Q: What is the target, and where does the binder sit on it?

A: It is a bacterial RelE/ParE family toxin from a type II toxin-antitoxin system. The binder, a nanobody, sits on a largely helical surface where acidic side chains flank a hydrophobic patch. All structures and binding effects here are computed rather than measured, and may be mistaken.

Q: Here is the target sequence: MKLRFLEPAEAEMMEAAAYYEVQVERLGTNFLDIIEAAVAEIIENPGTWPKNELGIQRRLVRRFPYSILYAVHEDEVIITAIMHQKQKPRYWIGRL

And here is the starting nanobody: EVQLVESGGGLVQAGGSLRLSCVASGIISKFSTLAWYRQPPGNERDWVATIFRSITMYADSVKGRFTVSRDNAKNTLYLQMNSLEPEDTATYYCWDNSAQIWGQGTLVTVSS

Folding the sequences together gives this model.
């Protein structure tokens, strides 16, 4: 199973990690490790988390106010957003 | 048990370049988040750069001048530092988040 981040999702992840790292030393690296573990679980069992009518699935990220939004297309997991819980619902829809 | 050893520090003229290496005594997971930090004399340790898989991130103060990279075959993390400024003077530390370990540090001194 292949993995790809859409550019906006990658930017969101990088911005969040940098924000946390500036606040508390190594909090950004902890955020990224939690994202890595969550993505690894998604790759292993891509159908596990809830899916909406557009085929986009959402997984909560533990310890941080974020969700991972993704789609499965053929043999690829595509991360469409690293979504902060305060973002407007469906702000990511233009990325599809 | 993994140990990290930094090298490549030294005295360099402003505008110069250095390449730091951080060599692990054991295997570094290719999925571990690896990072560089630095501690300027008399100041707190600051974040410099992070590498997560193939994705790199930089503190604003070093963007465009520093490049972080990893060679998984050699268990080595690198920091290429270009256009060095006196404000880059610090002890540079590598961090392996999966192993939860620091290196011992390598001193970089940038003279004007």
């Amino acid at each position: 199973m292949k993995l790809r981040f859409l550019e906006p999702a990658e930017a969101e992840m990088m911005e969040a990690a940098a924000y946390y790292e500036v606040q508390v030393e190594r909090l950004g690296t902890n955020f990224l490790d939690i994202i890595e573990a969550a993505v690894a679980e998604i790759i292993e069992n891509p159908g596990t988390w809830p899916k909406n009518e557009l085929g986009i699935q959402r997984r909560l990220v533990r310890r941080f106010p974020y969700s991972i939004l993704y789609a499965v297309h053929e043999d690829e997991v595509i991360i469409t957003a690293i979504m902060h819980q305060k973002q407007k619902p469906r702000y990511w829809i233009g990325r599809l | 048990e993994v140990q990290l050893v930094e090298s490549g520090g030294g005295l360099v003229q402003a505008g110069g370049s250095l390449r730091l290496s951080c060599v692990a005594s054991g295997i570094i997971s290719k999925f571990s988040t690896l990072a560089w930090y630095r501690q300027p004399p008399g100041n707190e340790r600051d974040w410099v750069a992070t590498i997560f898989r193939s994705i790199t991130m930089y503190a604003d103060s070093v963007k465009g001048r520093f490049t972080v990279s990893r060679d998984n075959a050699k268990n080595t993390l690198y920091l290429q530092m270009n256009s060095l400024e006196p404000e880059d003077t610090a002890t540079y530390y590598c961090w392996d988040n999966s192993a939860q370990i620091w290196g011992q540090g390598t001193l970089v001194t940038v003279s004007s």

How do they meet?

A: Numbering is sequential along each chain, with no antibody scheme. In the binder's CDR2 loop, Phe52, Ile55 and Met57 cover the patch around target Met13, Met14 and Leu32. Binder Arg53 pairs with target Glu36, while binder Thr33 and Asn97 hydrogen-bond to target Asp33. Each round modifies the best design so far, called the reference, and is compared with it.

Q: What happens with arginine 53 to lysine, in CDR2?

A: Predicted affinity falls sharply. Arg53 forms a salt bridge with target Glu36, whereas the lysine variant cannot be placed reliably. Both side chains are positive, so charge alone does not explain the loss.

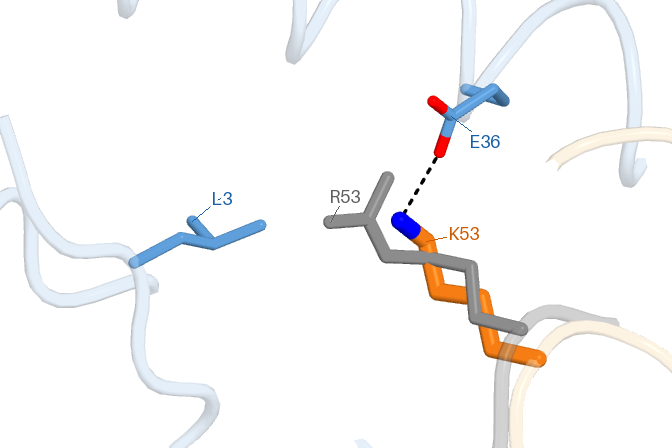
Arginine 53 to lysine beside target Leu3 and Glu36, with the old side chain gray, the new one orange and target residues blue. Dashes in these pictures mark polar contacts in a single prediction; a bond that most other predictions lack is treated as absent in the text.

Q: And threonine 33 to valine in CDR1, with asparagine 97 to glutamate in CDR3?

A: The calculation strongly disfavors the pair. Both original residues hydrogen-bond to target Asp33, and the variant has no dependable binding geometry. Removing a hydroxyl and putting a negative charge near that aspartate could each contribute.

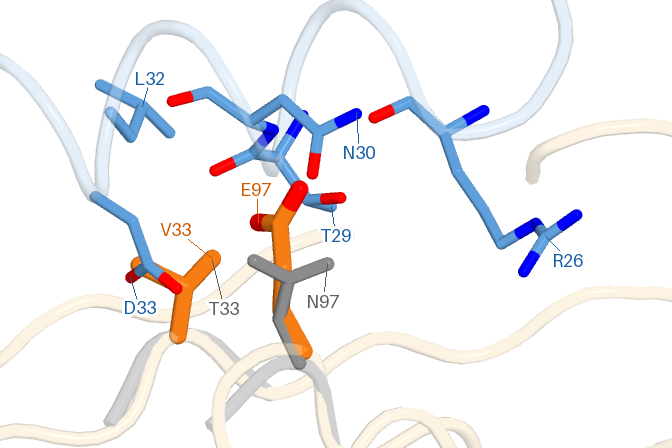
Threonine 33 to valine and asparagine 97 to glutamate, overlaid on the earlier pose near target Thr29, Asn30 and Asp33.

Q: What about threonine 33 to valine and alanine 35 to threonine in CDR1, plus phenylalanine 52 to methionine in CDR2?

A: A large predicted loss follows, and the binder's position becomes uncertain. In the reference, Phe52 lies against target Met13, Leu32 and Glu36, while Ala35 only grazes target Thr29. Losing the ring or the binder's Thr33 hydroxyl may matter, but their effects cannot be separated.

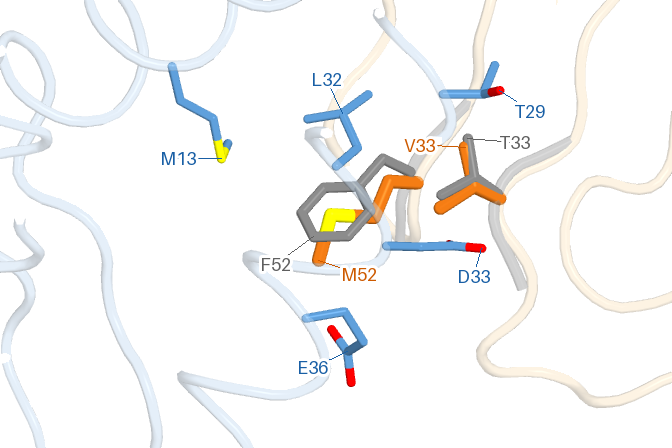
Phenylalanine 52 to methionine and threonine 33 to valine, overlaid on the earlier pose near target Met13, Leu32 and Asp33.

Q: How does CDR3 take tryptophan 95 to aspartate with asparagine 97 to glutamine?

A: The modelled interface deteriorates badly, with no convincing arrangement left. Trp95 rests on target Arg26, and Asn97 hydrogen-bonds to target Thr29, Asn30 and Asp33. Aspartate removes a broad packing surface, and the longer glutamine may misplace its amide.

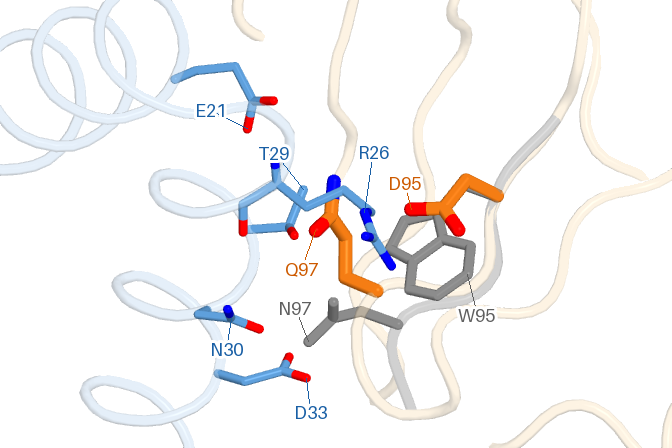
Tryptophan 95 to aspartate and asparagine 97 to glutamine, overlaid on the earlier pose near target Arg26, Asn30 and Asp33.

Q: And phenylalanine 52 to aspartate, with glutamine 100 to leucine in CDR3?

A: Predicted affinity drops steeply, and the new contacts are unclear. Gln100 scarcely reaches target Asn30. Aspartate would replace a ring with a charge beside target Met13, Leu32 and Glu36, a plausible penalty, though either substitution could be responsible.

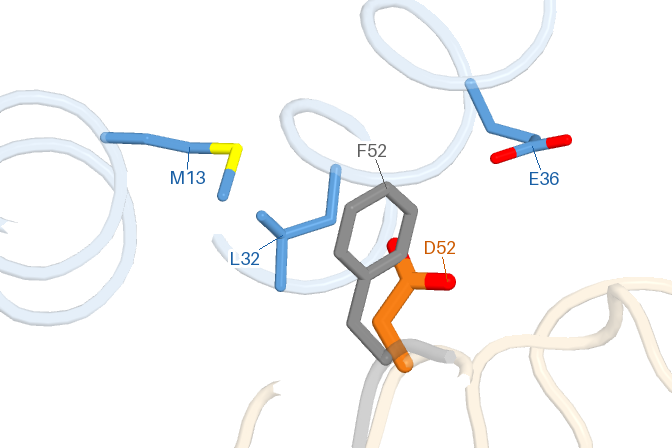
Phenylalanine 52 to aspartate, overlaid on the earlier pose near target Met13, Leu32 and Glu36.

Q: What of arginine 53 to glutamate, asparagine 97 to histidine and glutamine 100 to threonine?

A: Together they bring a large predicted loss, with no trustworthy placement. Glutamate could repel target Glu36, the partner of Arg53, and histidine may not reproduce the hydrogen bonds of Asn97. The part played by position 100 is unknown.

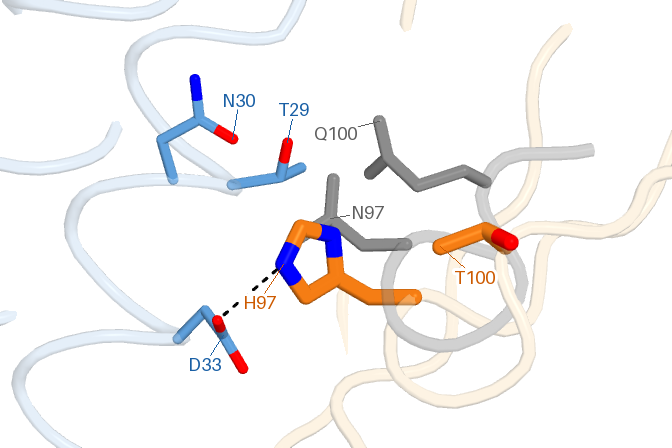
Asparagine 97 to histidine and glutamine 100 to threonine beside target Thr29, Asn30 and Asp33.

Q: What does glutamine 100 to lysine do alone?

A: It is heavily disfavored by the calculation, so the starting design remains the reference. Gln100 only brushes target Asn30, yet the variant cannot be positioned with confidence. The contacts do not explain this.

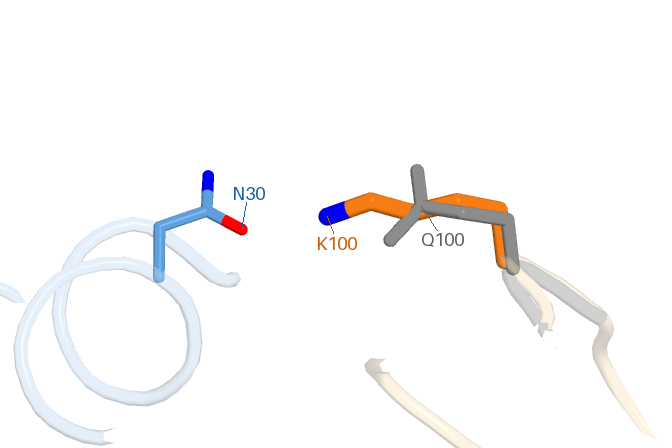
Glutamine 100 to lysine, overlaid on the earlier pose near target Asn30.

Q: How about arginine 53 to valine, with serine 98 to arginine in CDR3?

A: Predicted affinity rises, and this becomes the reference. Position 53 trades its salt bridge for packing against target Glu10 and Met13. Arg98 reaches target Ala40, where serine only skimmed target Asp33. The whole binder shifts, and its Thr33 side chain now hydrogen-bonds to target Glu36 instead of Asp33. Valine plausibly suits the hydrophobic patch, but neither substitution is tested alone.

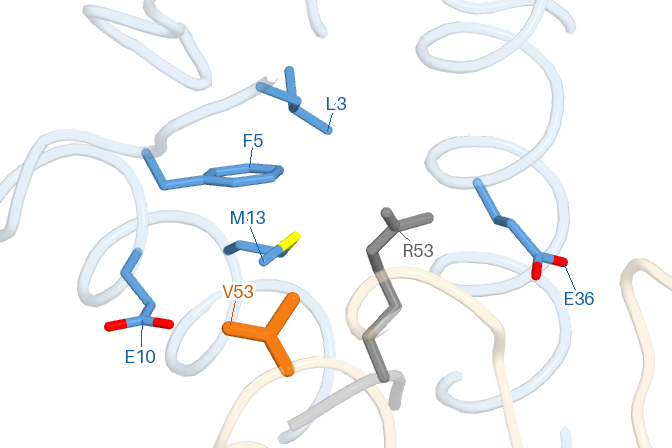
Arginine 53 to valine beside target Phe5, Glu10, Met13 and Glu36.

Q: And methionine 57 to asparagine, in CDR2?

A: That gives a large predicted loss. Met57 now lies across target Ala17, Glu21, Gly28, Thr29 and Leu32, and the variant finds no reliable fit. Asparagine is probably too short and polar for that surface.

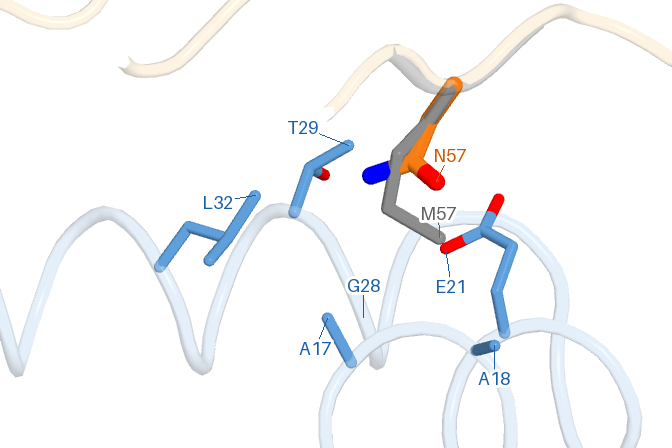
Methionine 57 to asparagine, overlaid on the earlier pose near target Ala17, Glu21, Gly28 and Leu32.

Q: What comes of serine 29 to isoleucine and serine 32 to lysine, both in CDR1?

A: The modelled interface improves greatly, and both are carried forward. Binder Lys32 forms a salt bridge with target Glu36, which serine hardly reached. Elsewhere, Phe52 gains contact with target Phe5, and Asn97 moves its hydrogen bond from target Glu36 to Asp33. The new charge pair is a likely contributor. Binder position 29 has no steady contact before or after, though it could act indirectly.

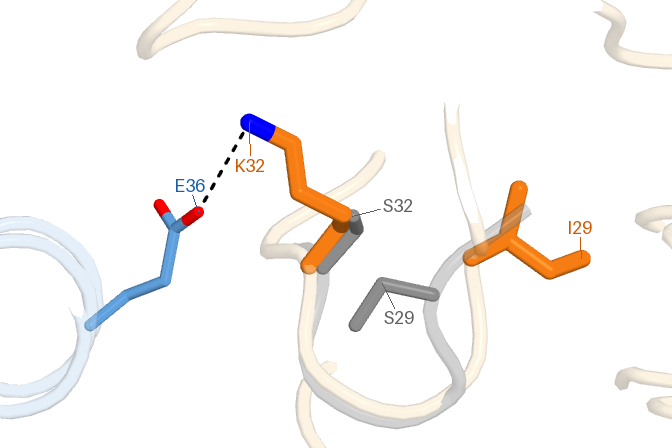
Serine 29 to isoleucine and serine 32 to lysine, shown with target Glu36.

Q: And valine 53 to proline?

A: Predicted affinity falls a long way. Val53 nestles against target Phe5, Glu10 and Met13, while the proline variant's placement is uncertain. Proline restricts the backbone and lacks an amide hydrogen, so it may distort CDR2.

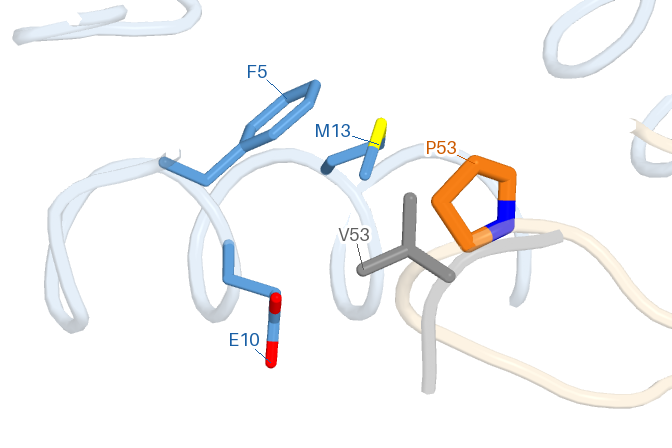
Valine 53 to proline, overlaid on the earlier pose near target Phe5, Glu10 and Met13.

Q: What about phenylalanine 31 to methionine in CDR1, with methionine 57 to isoleucine and arginine 98 to lysine?

A: The calculation strongly disfavors them. Met31 keeps the contact with target Leu3, but Ile57 loses target Ala17 and Thr29. Lys98 only grazes target Glu36 and Ala37, where arginine pressed against both and Ala40. Thinner packing may outweigh some new contacts elsewhere, though no single substitution can be blamed.

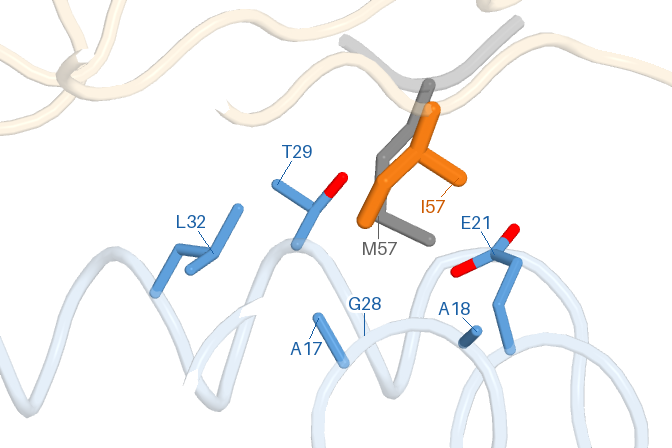
Methionine 57 to isoleucine beside target Ala17, Glu21, Gly28, Thr29 and Leu32.

Q: And methionine 57 to leucine?

A: There is a predicted gain, and leucine joins the reference. It touches the same target residues as methionine, while binder Phe31 gains target Phe5 and binder Thr33 hydrogen-bonds to the backbone of target Leu32. Leucine is nonpolar, less flexible than methionine and branched farther out than isoleucine, which may give a better fit.

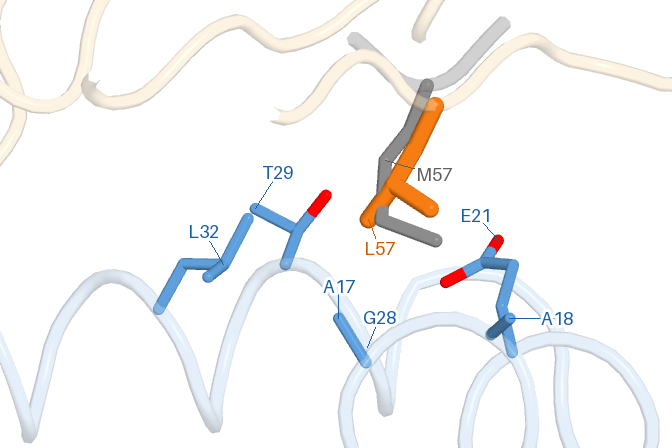
Methionine 57 to leucine beside target Ala17, Glu21, Gly28, Thr29 and Leu32.

Q: How do phenylalanine 31 to arginine and phenylalanine 52 to threonine fare?

A: The modelled interface deteriorates severely, leaving no credible geometry. Phe31 covers target Leu3 and Phe5, and Phe52 meets target Phe5, Met13, Leu32, Ile35 and Glu36. Polar replacements for both rings probably leave this largely hydrophobic surface poorly covered.

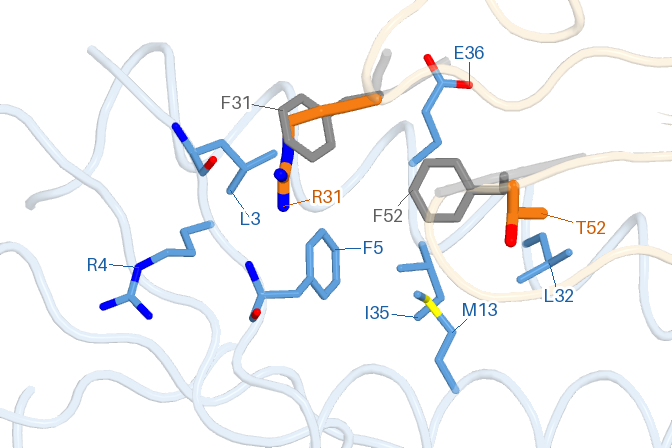
Phenylalanine 31 to arginine and phenylalanine 52 to threonine, overlaid on the earlier pose near target Leu3, Phe5, Met13 and Leu32.

Q: What of lysine 30 to glutamate in CDR1, isoleucine 55 to valine in CDR2 and alanine 99 to arginine in CDR3?

A: The calculation favors the set, which becomes the reference. Ala99 had no steady contact, but Arg99 takes over the salt bridge to target Glu36, against which binder Lys32 now simply rests. Val55 keeps isoleucine's contacts with target Met13, Met14 and Leu32, and binder position 30 still has no lasting partner. Arginine may pair better with that glutamate, but its effect is not isolated.

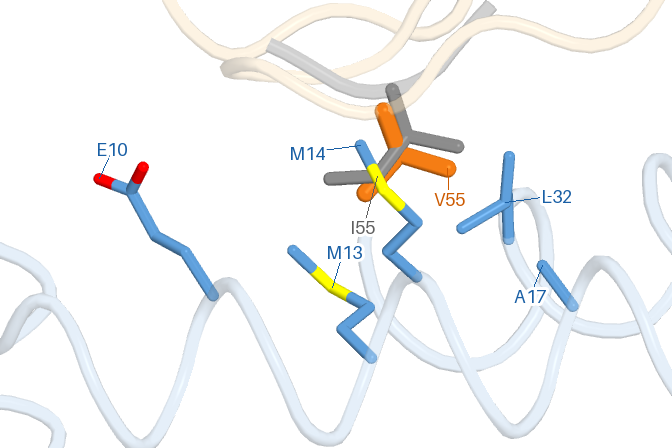
Isoleucine 55 to valine beside target Met13, Met14 and Leu32.

Q: And phenylalanine 52 to tyrosine?

A: Predicted affinity is about unchanged, so the reference keeps phenylalanine. Tyrosine retains contact with target Phe5, Met13, Leu32 and Glu36 but not Ile35, and binder Tyr37 loses its hydrogen bond to target Arg26. The ring seems to do the work, with no net benefit from the hydroxyl.

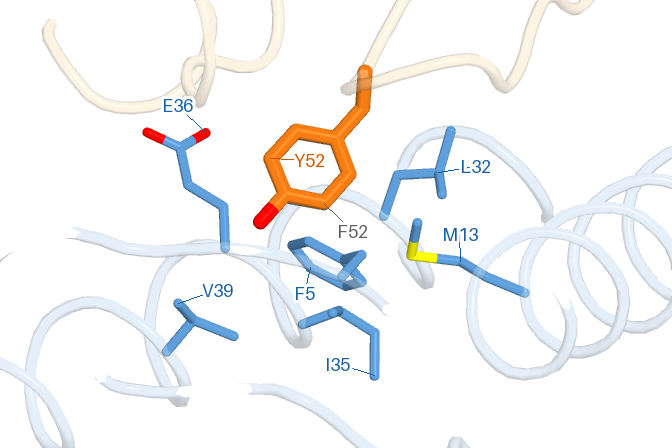
Phenylalanine 52 to tyrosine beside target Phe5, Met13, Leu32, Ile35 and Glu36.

Q: What about phenylalanine 52 to lysine?

A: The predicted loss is large, and the variant cannot be placed with any certainty. Although target Glu36 is nearby, the ring's other neighbours are hydrophobic, so a flexible, charged side chain is probably a poor replacement.

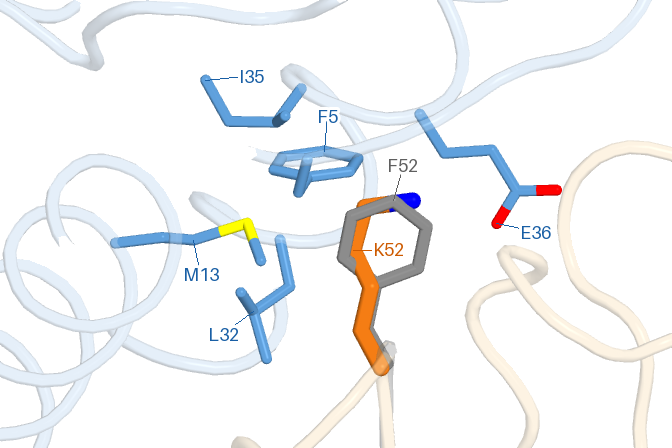
Phenylalanine 52 to lysine beside target Phe5, Met13, Leu32, Ile35 and Glu36.

Q: Which design comes out best overall?

A: It is the reference carrying Ile29, Glu30, Lys32, Val53, Val55, Leu57, Arg98 and Arg99. It shows a large predicted gain over the start, and its interface is modelled with confidence.

Its sequence is: EVQLVESGGGLVQAGGSLRLSCVASGIIIEFKTLAWYRQPPGNERDWVATIFVSVTLYADSVKGRFTVSRDNAKNTLYLQMNSLEPEDTATYYCWDNRRQIWGQGTLVTVSS

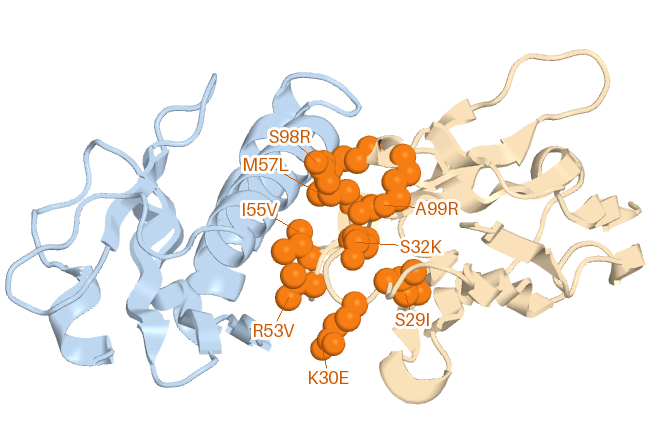
The whole final complex, with the target pale blue, the binder pale orange and side chains that differ from the start as orange spheres.

Q: What does this target want from a binder?

A: The predictions favor a hydrophobic CDR2 over target Phe5, Met13, Met14, Ala17 and Leu32. That means an aromatic ring at binder position 52, leucine at 57, and nonpolar side chains such as valine at 53 and 55. Binder Phe31 extends this cover to target Leu3.

Around the patch, they favor hydrogen-bond donors and positive charges facing the acids. Binder Lys32, Thr33 and Arg99 meet target Glu36, binder Asn97 meets target Asp33, and binder Ser54 meets target Glu10. These preferences rest on modelled contacts and grouped substitutions, so each is less certain individually.

The calculations argue against lysine at binder position 52, proline at 53 and asparagine at 57, as well as combinations that remove the aromatic rings or replace Thr33 or Asn97. Positive charge appears to need precise placement even on this acidic surface, since lysine at either 53 or 100 in the starting design brings a large predicted loss.